The target was a bacterial ParB/Sulfiredoxin domain-containing protein.

Target sequence (residues cited without a prefix): MDDVSDLRWEALDIVHRVQPAEGSWPEVLHDLHWNDGWRIEAIRNDILARGACTIPIRVTSTESGFRVVDGHRRVAAALSLLVDVPVEIVNGDEA

Starting antibody Fv (heavy chain H: and light chain L:, each numbered sequentially): VH: EVQLVESGAEVKKPGSSVKVSCKASGGTFNNYVFSWVRQAPGQGLEWMGGIIVIFNSPNYAQKFQGRVTITADRSTSTVYMELSGLRSEDTAVYYCARGGGISAPYDFDLWGRGTLVTVSS VL: QSVLTQPPSASGTPGQRVTISCSGSSSNIGRDVVYWYQQLPGTAPKLLIYRDDERPSGVPDRFSGSKSGTSASLAISGLRSEDEADYYCATFDRSRGGFVFGGGTKLTVL

Folding the sequences together gives this model.
């Protein structure tokens, strides 16, 4: 099985080690659950039906680690299920 | 079996505060969102706010911002709503309601029986 | 429109189909899912419809929800006397940053 090109991170590790695009994970999760909860639920249901999160989040390198540039809803859904997500590392000039 | 048990009816004077409790028995408390919804006599339903227990993350309706405080005590599986600066128009039945989970905060599939708060001089 | 508008009352005879409308705006129904709550006299509300058209376990399929644009509708087919209740539409409103209920519709079974 060739999956060397596939990068996946646990959602729990992401919220502990990777910065969100803006603010903090508590602030981002607050907004997502209160304001976009049904969209998070839809992603959760898709993950459950497929058996995995299949759409990668996009992250960029920073001096102190990584930052999520796209996919915060997928991180929130995956976190609620304690599963991993596929990751695409993009250059800062793509961000 | 999961039930929401609210504190008993209260009579309050204008200008005072009331704190209503809602104890969740049977089942997981931390993974849910709890909301407070009130209903004045002969009137409709009004969402006041809620709390995502695991994040200790309250959200309040604009109308009640500054007067309402919602807290959760994980050790007793109890949610509290405190409303300050009471006026006669705050006379209502106050319901606690549980959402479906942190991703379904407004799927109120479990409700308490309601607590009447009467504000009179 | 920042408020969900429902007719204050509706009526039907047993066996008829009735509908209850809910009119909102692009800041609520036009962007978010709609819920319906039933409140029988003297009781707490009950979730009847969620995510526009889904029924929780135990809600009979003669209750159905639909949404078009910025409006939603609850349909009750095969009307029964026990359906006499208040019905509320509800949804998240982005302009207010919170959950809003419609004014409610009192359904009378004649």
């Amino acid at each position: 099985m060739d999956d060397v090109s596939d990068l996946r991170w646990e959602a729990l590790d992401i919220v502990h080690r990777v910065q969100p695009a803006e603010g903090s994970w508590p602030e981002v999760l607050h907004d997502l659950h209160w304001n976009d909860g049904w969209r998070i639920e839809a992603i959760r249901n898709d993950i459950l039906a497929r058996g995995a999160c299949t759409i990668p989040i996009r992250v960029t390198s920073t001096e102190s680690g990584f930052r999520v540039v796209d996919g915060h809803r997928r991180v929130a859904a995956a976190l609620s299920l304690l599963v991993d997500v596929p990751v695409e590392i993009v250059n800062g000039d793509e961000a | 079996e999961v039930q929401l048990v609210e504190s008993g009816a209260e009579v309050k004077k204008p200008g005072s505060s009331v704190k209503v409790s809602c104890k969740a028995s049977g089942g997981t408390f931390n993974n849910y969102v709890f909301s407070w919804v009130r209903q004045a006599p002969g009137q409709g339903l009004e969402w006041m706010g809620g709390i995502i227990v695991i994040f200790n993350s309250p959200n309040y309706a604009q109308k009640f911002q500054g007067r309402v405080t919602i807290t959760a005590d994980r050790s007793t599986s109890t949610v509290y709503m405190e409303l300050s600066g009471l006026r006669s128009e705050d006379t209502a039945v106050y319901y606690c309601a549980r959402g479906g989970g942190i991703s379904a905060p407004y799927d109120f599939d479990l409700w308490g029986r309601g607590t009447l708060v009467t504000v009179s001089s | 429109q920042s408020v969900l508008t429902q007719p204050p009352s509706a009526s039907g005879t047993p066996g008829q189909r009735v509908t209850i409308s809910c009119s909102g705006s692009s800041s609520n129904i036009g962007r978010d899912v709609v819920y319906w709550y039933q409140q029988l006299p003297g009781t707490a509300p009950k979730l009847l419809i969620y995510r526009d058209d889904e029924r929780p376990s135990g809600v009979p399929d003669r209750f159905s929800g639909s949404k078009s644009g910025t409006s939603a509708s609850l349909a009750i087919s095969g009307l029964r006397s026990e359906d006499e209740a208040d019905y509320y539409c509800a949804t998240f409103d982005r302009s207010r940053g919170g959950f809003v209920f419609g004014g409610g519709t009192k359904l009378t079974v004649l």

Binding was never measured; all structures and outcomes described here were computed predictions.

## Variant 1

For H:I102H/L:D32V, the model expected binding to fall sharply from that of the starting design. H:Ile102 had rested against His33 and made a backbone hydrogen bond with it, while L:Asp32 had hydrogen-bonded to Trp38. Valine cannot supply a side-chain hydrogen bond, but without a reliably modelled complex, neither mutation could be singled out.

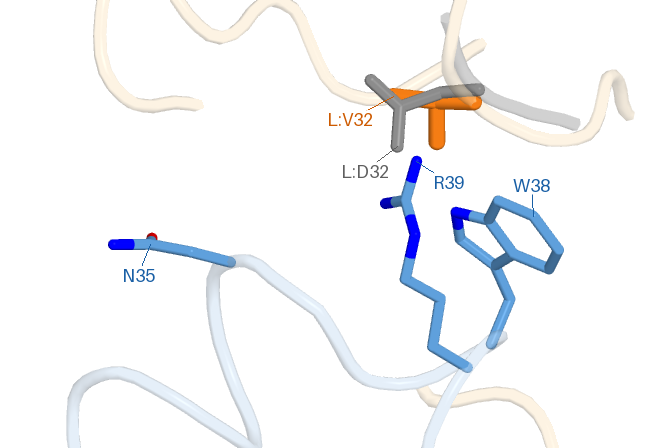
L:D32V overlaid on the earlier pose, with the old side chain gray, the new one orange, and target residues Asn35, Trp38 and Arg39 blue. Only one of the repeated predictions is pictured each time, with dashes for its possible hydrogen bonds; the discussion ignores those that don't recur across predictions.

## Variant 2

L:F92Y/L:R94I left predicted binding much as it was, and the starting design remained the running best. L:Tyr92 added a hydrogen bond to the existing contact with Asn35, whereas L:Ile94 gave up the salt bridge to Asp36. L:Arg31 took over that bridge, which may have cushioned the loss.

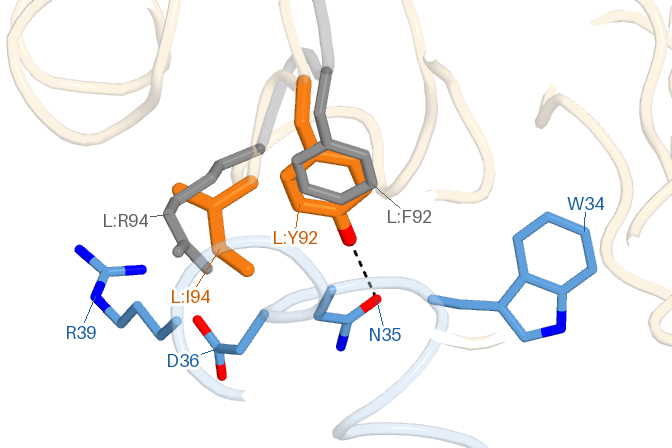
L:F92Y/L:R94I beside target residues Trp34, Asn35, Asp36 and Arg39.

## Variant 3

L:V33P/L:R94S probably improved binding, according to the model, and became the running best. L:Pro33 lay against Trp38 as valine had. L:Ser94 made no lasting contact, L:Arg31 again inherited the Asp36 salt bridge, and L:Arg51 stopped packing against Glu41. Proline may have steadied its loop, but these contacts did not explain the gain.

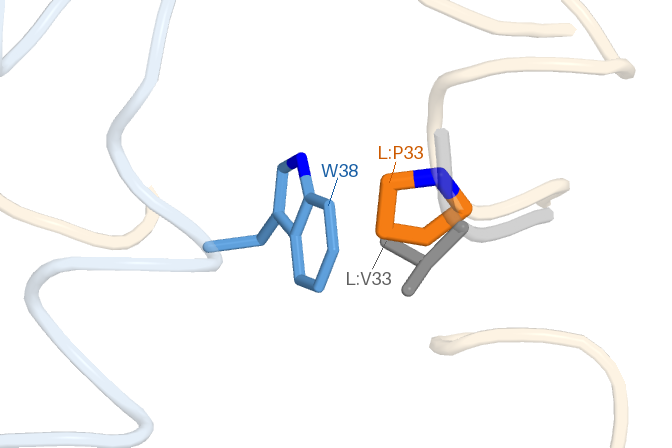
L:V33P beside target residue Trp38.

## Variant 4

With H:S57T/H:P105H, the binder was predicted to hold the target far less firmly than the running best. H:Ser57 had hydrogen-bonded to His30 and Trp34, and H:Pro105 had lain against Trp34. The variant could not be placed with confidence, so crowding of this tryptophan by larger side chains was only a possibility.

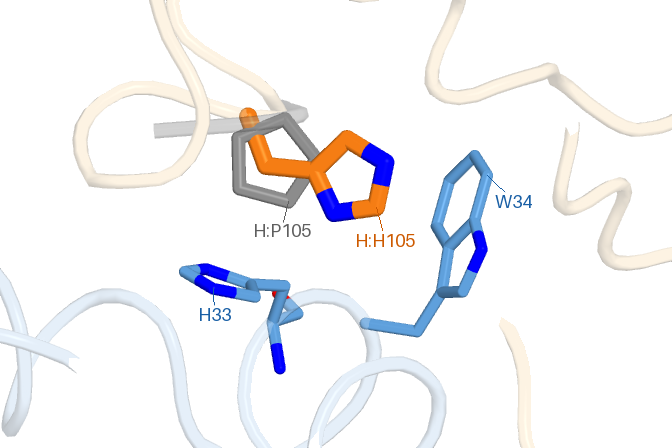
H:P105H overlaid on the earlier pose, with target residues His33 and Trp34.

## Variant 5

For L:R31D/L:P33V, the model expected binding to hold, and the pair was not retained. L:Arg31 had paired with Asp36 while lying near the like-charged Arg39; L:Asp31 instead formed a salt bridge and a backbone hydrogen bond with Arg39. L:Val33 still met Trp38. Elsewhere, L:Arg51 traded its Glu41 salt bridge for packing and H:Phe55 left Leu29, so gains and losses may have cancelled.

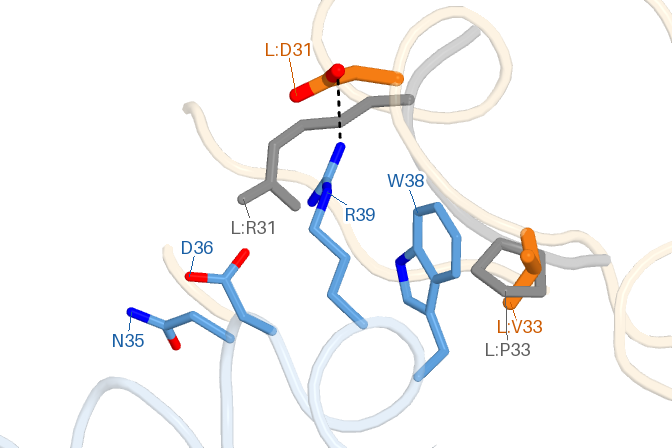
L:R31D/L:P33V with target residues Asn35, Asp36, Trp38 and Arg39.

## Variant 6

H:G50S/H:F55L/H:Y106F greatly weakened predicted binding. H:Gly50 had grazed Trp34, H:Phe55 had covered Leu29 and His33, and H:Tyr106 had pressed against Trp34 while hydrogen-bonding to its backbone. Added bulk, a lost ring or a lost hydroxyl could each have mattered, but no dependable complex emerged to distinguish them.

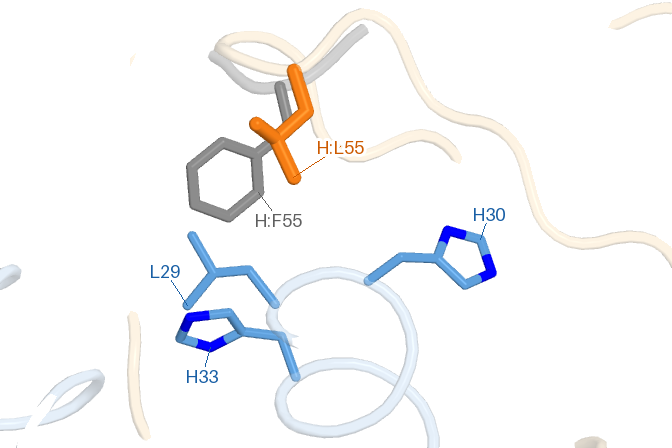
H:F55L overlaid on the earlier pose, with target residues Leu29, His30 and His33.

## Variant 7

H:S57D/L:F92H was predicted to improve binding and became the running best. Like serine, H:Asp57 hydrogen-bonded to His30 and Trp34, but it also packed against His30; a carboxylate is a plausible partner for the NH groups of such rings. L:His92 added a hydrogen bond to Asn35, although tyrosine had done likewise in variant 2 without a net gain.

Nearby, H:Ile52 reached His33 and H:Asn59 reached His30, while H:Phe55 left Leu29 and both H:Ile102 and H:Ser103 lost hydrogen bonds to His33.

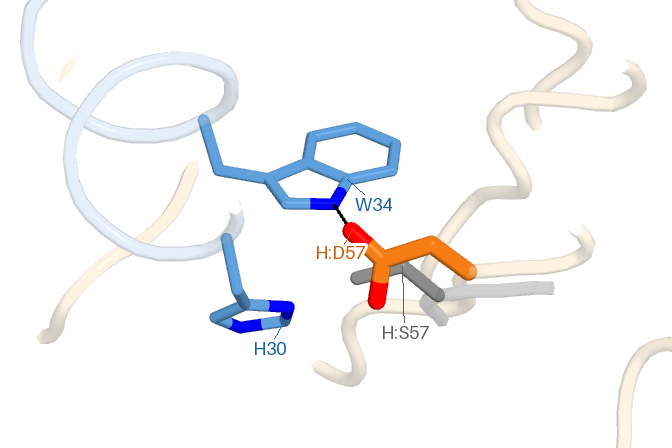
H:S57D with target residues His30 and Trp34.

## Variant 8

With H:F55T/H:I102Y, the modelled binder held the target about as firmly, and the running best stood. H:Thr55 lost the phenylalanine's contact with His33, while H:Tyr102 kept its own and extended to Ser80. A ring gained at one position may have offset a ring lost at the other.

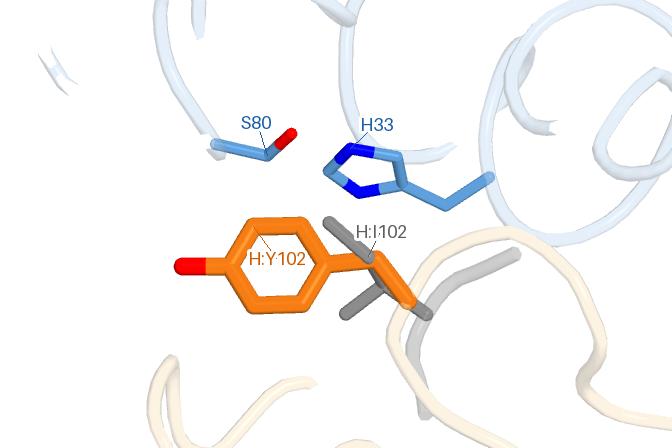
H:I102Y with target residues His33 and Ser80.

## Variant 9

For H:I51L/H:D57L/H:S103K, the model expected binding to fall steeply. H:Ile51 had only brushed Trp34, and H:Ser103 had adjoined Glu41. Leucine could not reproduce the side-chain hydrogen bonding of H:Asp57, and lysine may have been too long despite its complementary charge. No trustworthy structure was available to test either idea.

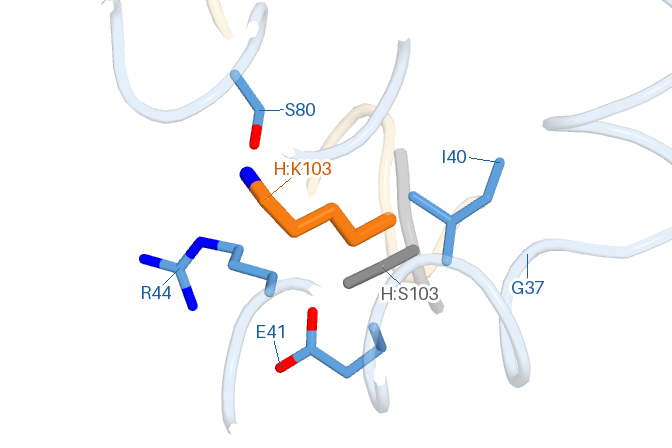
H:S103K with target residues Gly37, Ile40, Glu41, Arg44 and Ser80.

## Variant 10

The predicted effect of H:D57V/H:N59E was to weaken binding greatly. H:Val57 still touched His30 but lost the hydrogen bonds to His30 and Trp34, and H:Ile52 left His33. H:Glu59 stayed against Trp34 and exchanged packing for a hydrogen bond at His30. Neither this bond, restored bonds to His33, nor a new contact between H:Trp47 and Trp34 compensated, suggesting that a polar group at H:57 mattered.

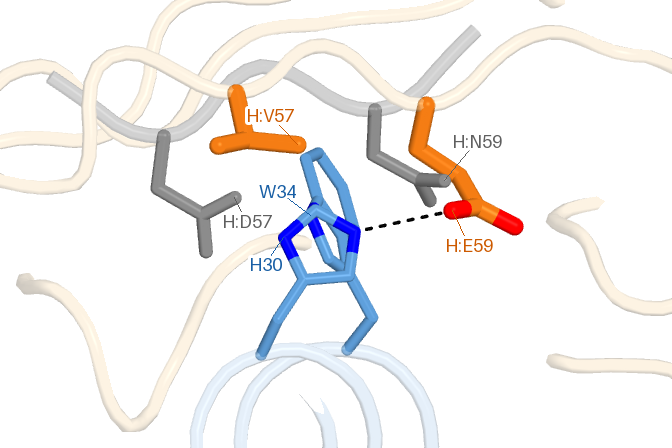
H:D57V/H:N59E with target residues His30 and Trp34.

## Variant 11

H:G50V/H:I52L/H:N59S probably impaired binding severely, as the model found no convincing arrangement. All three original residues had bordered Trp34, with H:Ile52 also meeting His33 and H:Asn59 meeting His30. Reshaping them together may have spoiled the fit around the tryptophan.

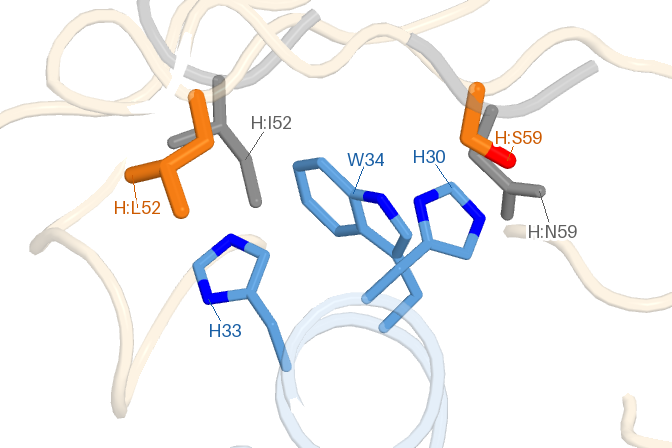
H:I52L/H:N59S with target residues His30, His33 and Trp34.

## Variant 12

With H:I51W/L:G98A, the binder was expected to hold the target less firmly. H:Trp51 only skimmed Trp34, as isoleucine had, L:Ala98 lost a marginal contact with Asn35, and L:Arg51 gained packing against Glu41. These small changes did not account for the decline.

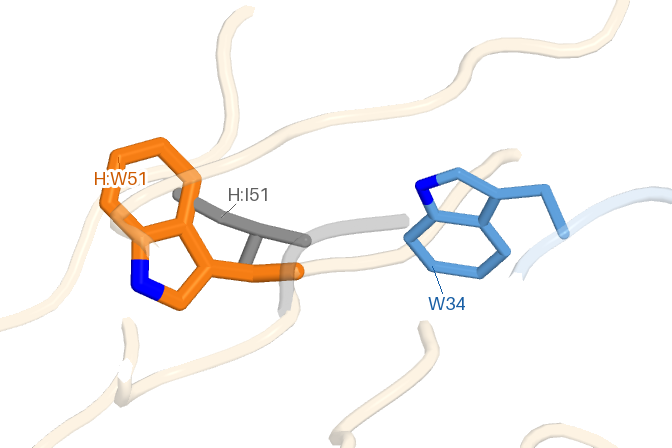
H:I51W beside target residue Trp34.

## Variant 13

For H:V33P/L:S94R, the model expected binding to rise greatly, and this variant became the running best. The restored L:Arg94 reclaimed the Asp36 salt bridge, despite lying near Arg39, while L:Arg31 lost that bridge and its bond to the Asn35 backbone. H:Pro33 gave up valine's contact with Trp34, yet H:Ser103 now met Gly37 and hydrogen-bonded to Glu41, which H:Ala104 also reached.

Since L:Arg94 had earlier been removed without net harm, resettling of the heavy-chain loop may have contributed, although neither mutation was tested alone.

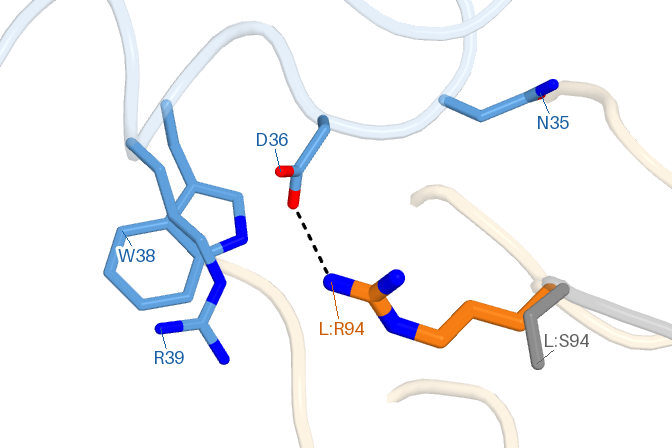
L:S94R with target residues Asn35, Asp36, Trp38 and Arg39.

## Variant 14

H:I102W/L:R31A/L:G97L strengthened predicted binding and was carried forward. H:Trp102 retained His33 and extended to Leu79 and Ser80, and L:Leu97 packed against Asn35, which glycine had scarcely reached. L:Ala31, like the arginine before it, only grazed Trp38. Broader packing was a plausible cause, though the contributions could not be separated.

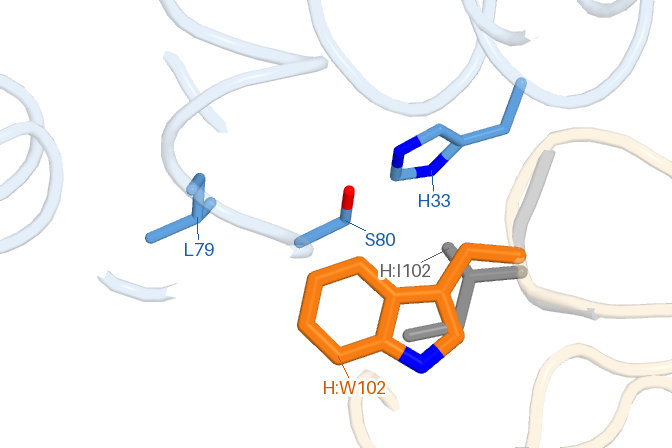
H:I102W with target residues His33, Leu79 and Ser80.

## Variant 15

H:S103T/L:D32N was predicted to impair binding. H:Thr103 kept Gly37 and the Glu41 hydrogen bond but lost Ile40, and H:Trp102 slipped off Leu79. L:Asn32 lost the aspartate's hydrogen bond to Trp38 and merely brushed Asn35. Even conservative mutations thus appeared to disturb the fit.

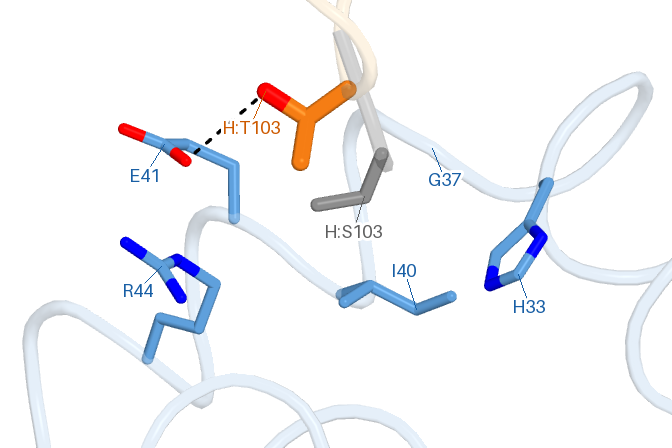
H:S103T with target residues His33, Gly37, Ile40, Glu41 and Arg44.

## Variant 16

With H:N59S/H:S103V, the modelled binder held the target less firmly. The shorter H:Ser59 kept Trp34 but no longer reached His30. H:Val103 met Ile40 and Glu41 but lost Gly37 and, lacking a hydroxyl, the Glu41 hydrogen bond. H:Ala104 also left Glu41, the like-charged H:Asp107 came close to it, and L:Arg94 lost its bond to the Asn35 backbone. Poorer accommodation of Glu41 may have contributed.

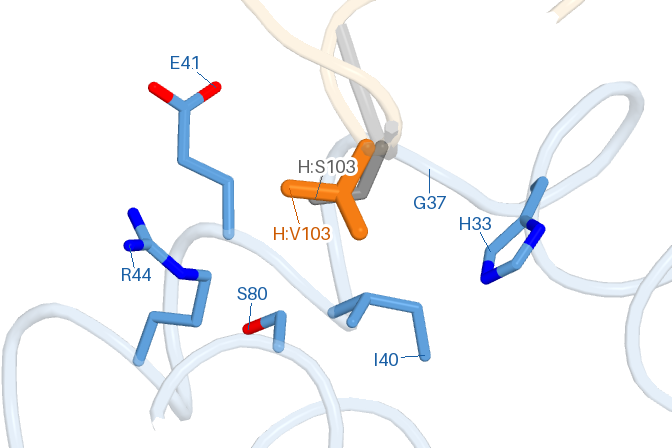
H:S103V with target residues His33, Gly37, Ile40, Glu41, Arg44 and Ser80.

## The resulting design and the target's preferences

Variant 14 was the best overall and was predicted to bind far better than the starting design. It carried H:V33P/H:S57D/H:I102W and L:R31A/L:V33P/L:F92H/L:G97L.

Final sequence: VH: EVQLVESGAEVKKPGSSVKVSCKASGGTFNNYPFSWVRQAPGQGLEWMGGIIVIFNDPNYAQKFQGRVTITADRSTSTVYMELSGLRSEDTAVYYCARGGGWSAPYDFDLWGRGTLVTVSS VL: QSVLTQPPSASGTPGQRVTISCSGSSSNIGADPVYWYQQLPGTAPKLLIYRDDERPSGVPDRFSGSKSGTSASLAISGLRSEDEADYYCATHDRSRLGFVFGGGTKLTVL

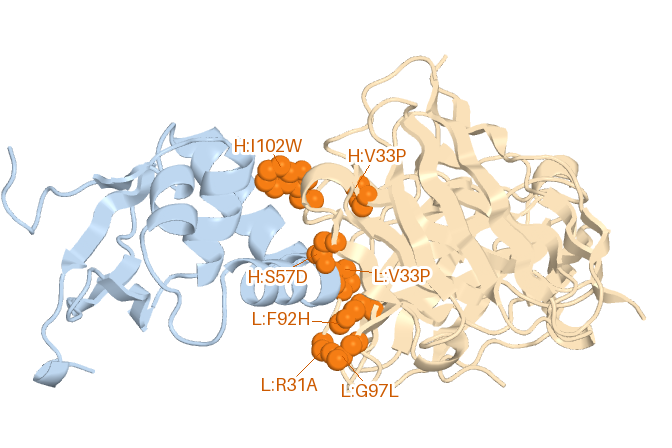
The final complex, with the target pale blue, the binder pale orange and side chains differing from the start as orange spheres.

The predictions favored enclosing Trp34 with H:Ile52, H:Asn59, H:Pro105 and H:Tyr106, alongside a hydrogen-bond acceptor, H:Asp57, for His30 and Trp34. They favored aromatic rings around His33, with H:Phe55 reaching Leu29 and H:Trp102 reaching Leu79 and Ser80, and the small, hydroxyl-bearing H:Ser103 beside Glu41. In the light chain, the preferred design met Trp38 with L:Asp32 and L:Pro33, met Asn35 with polar L:His92 and nonpolar L:Leu97, and paired Asp36 and Glu41 with L:Arg94 and L:Arg51, respectively.

Because mutations always came in groups, individual preferences remained inferences. Within that limit, the predictions disfavored hydrophobic residues at H:57, larger residues at H:103, loss of the L:32 carboxylate, shortening of H:59, and added bulk near Trp34 at H:50, H:51 or H:105.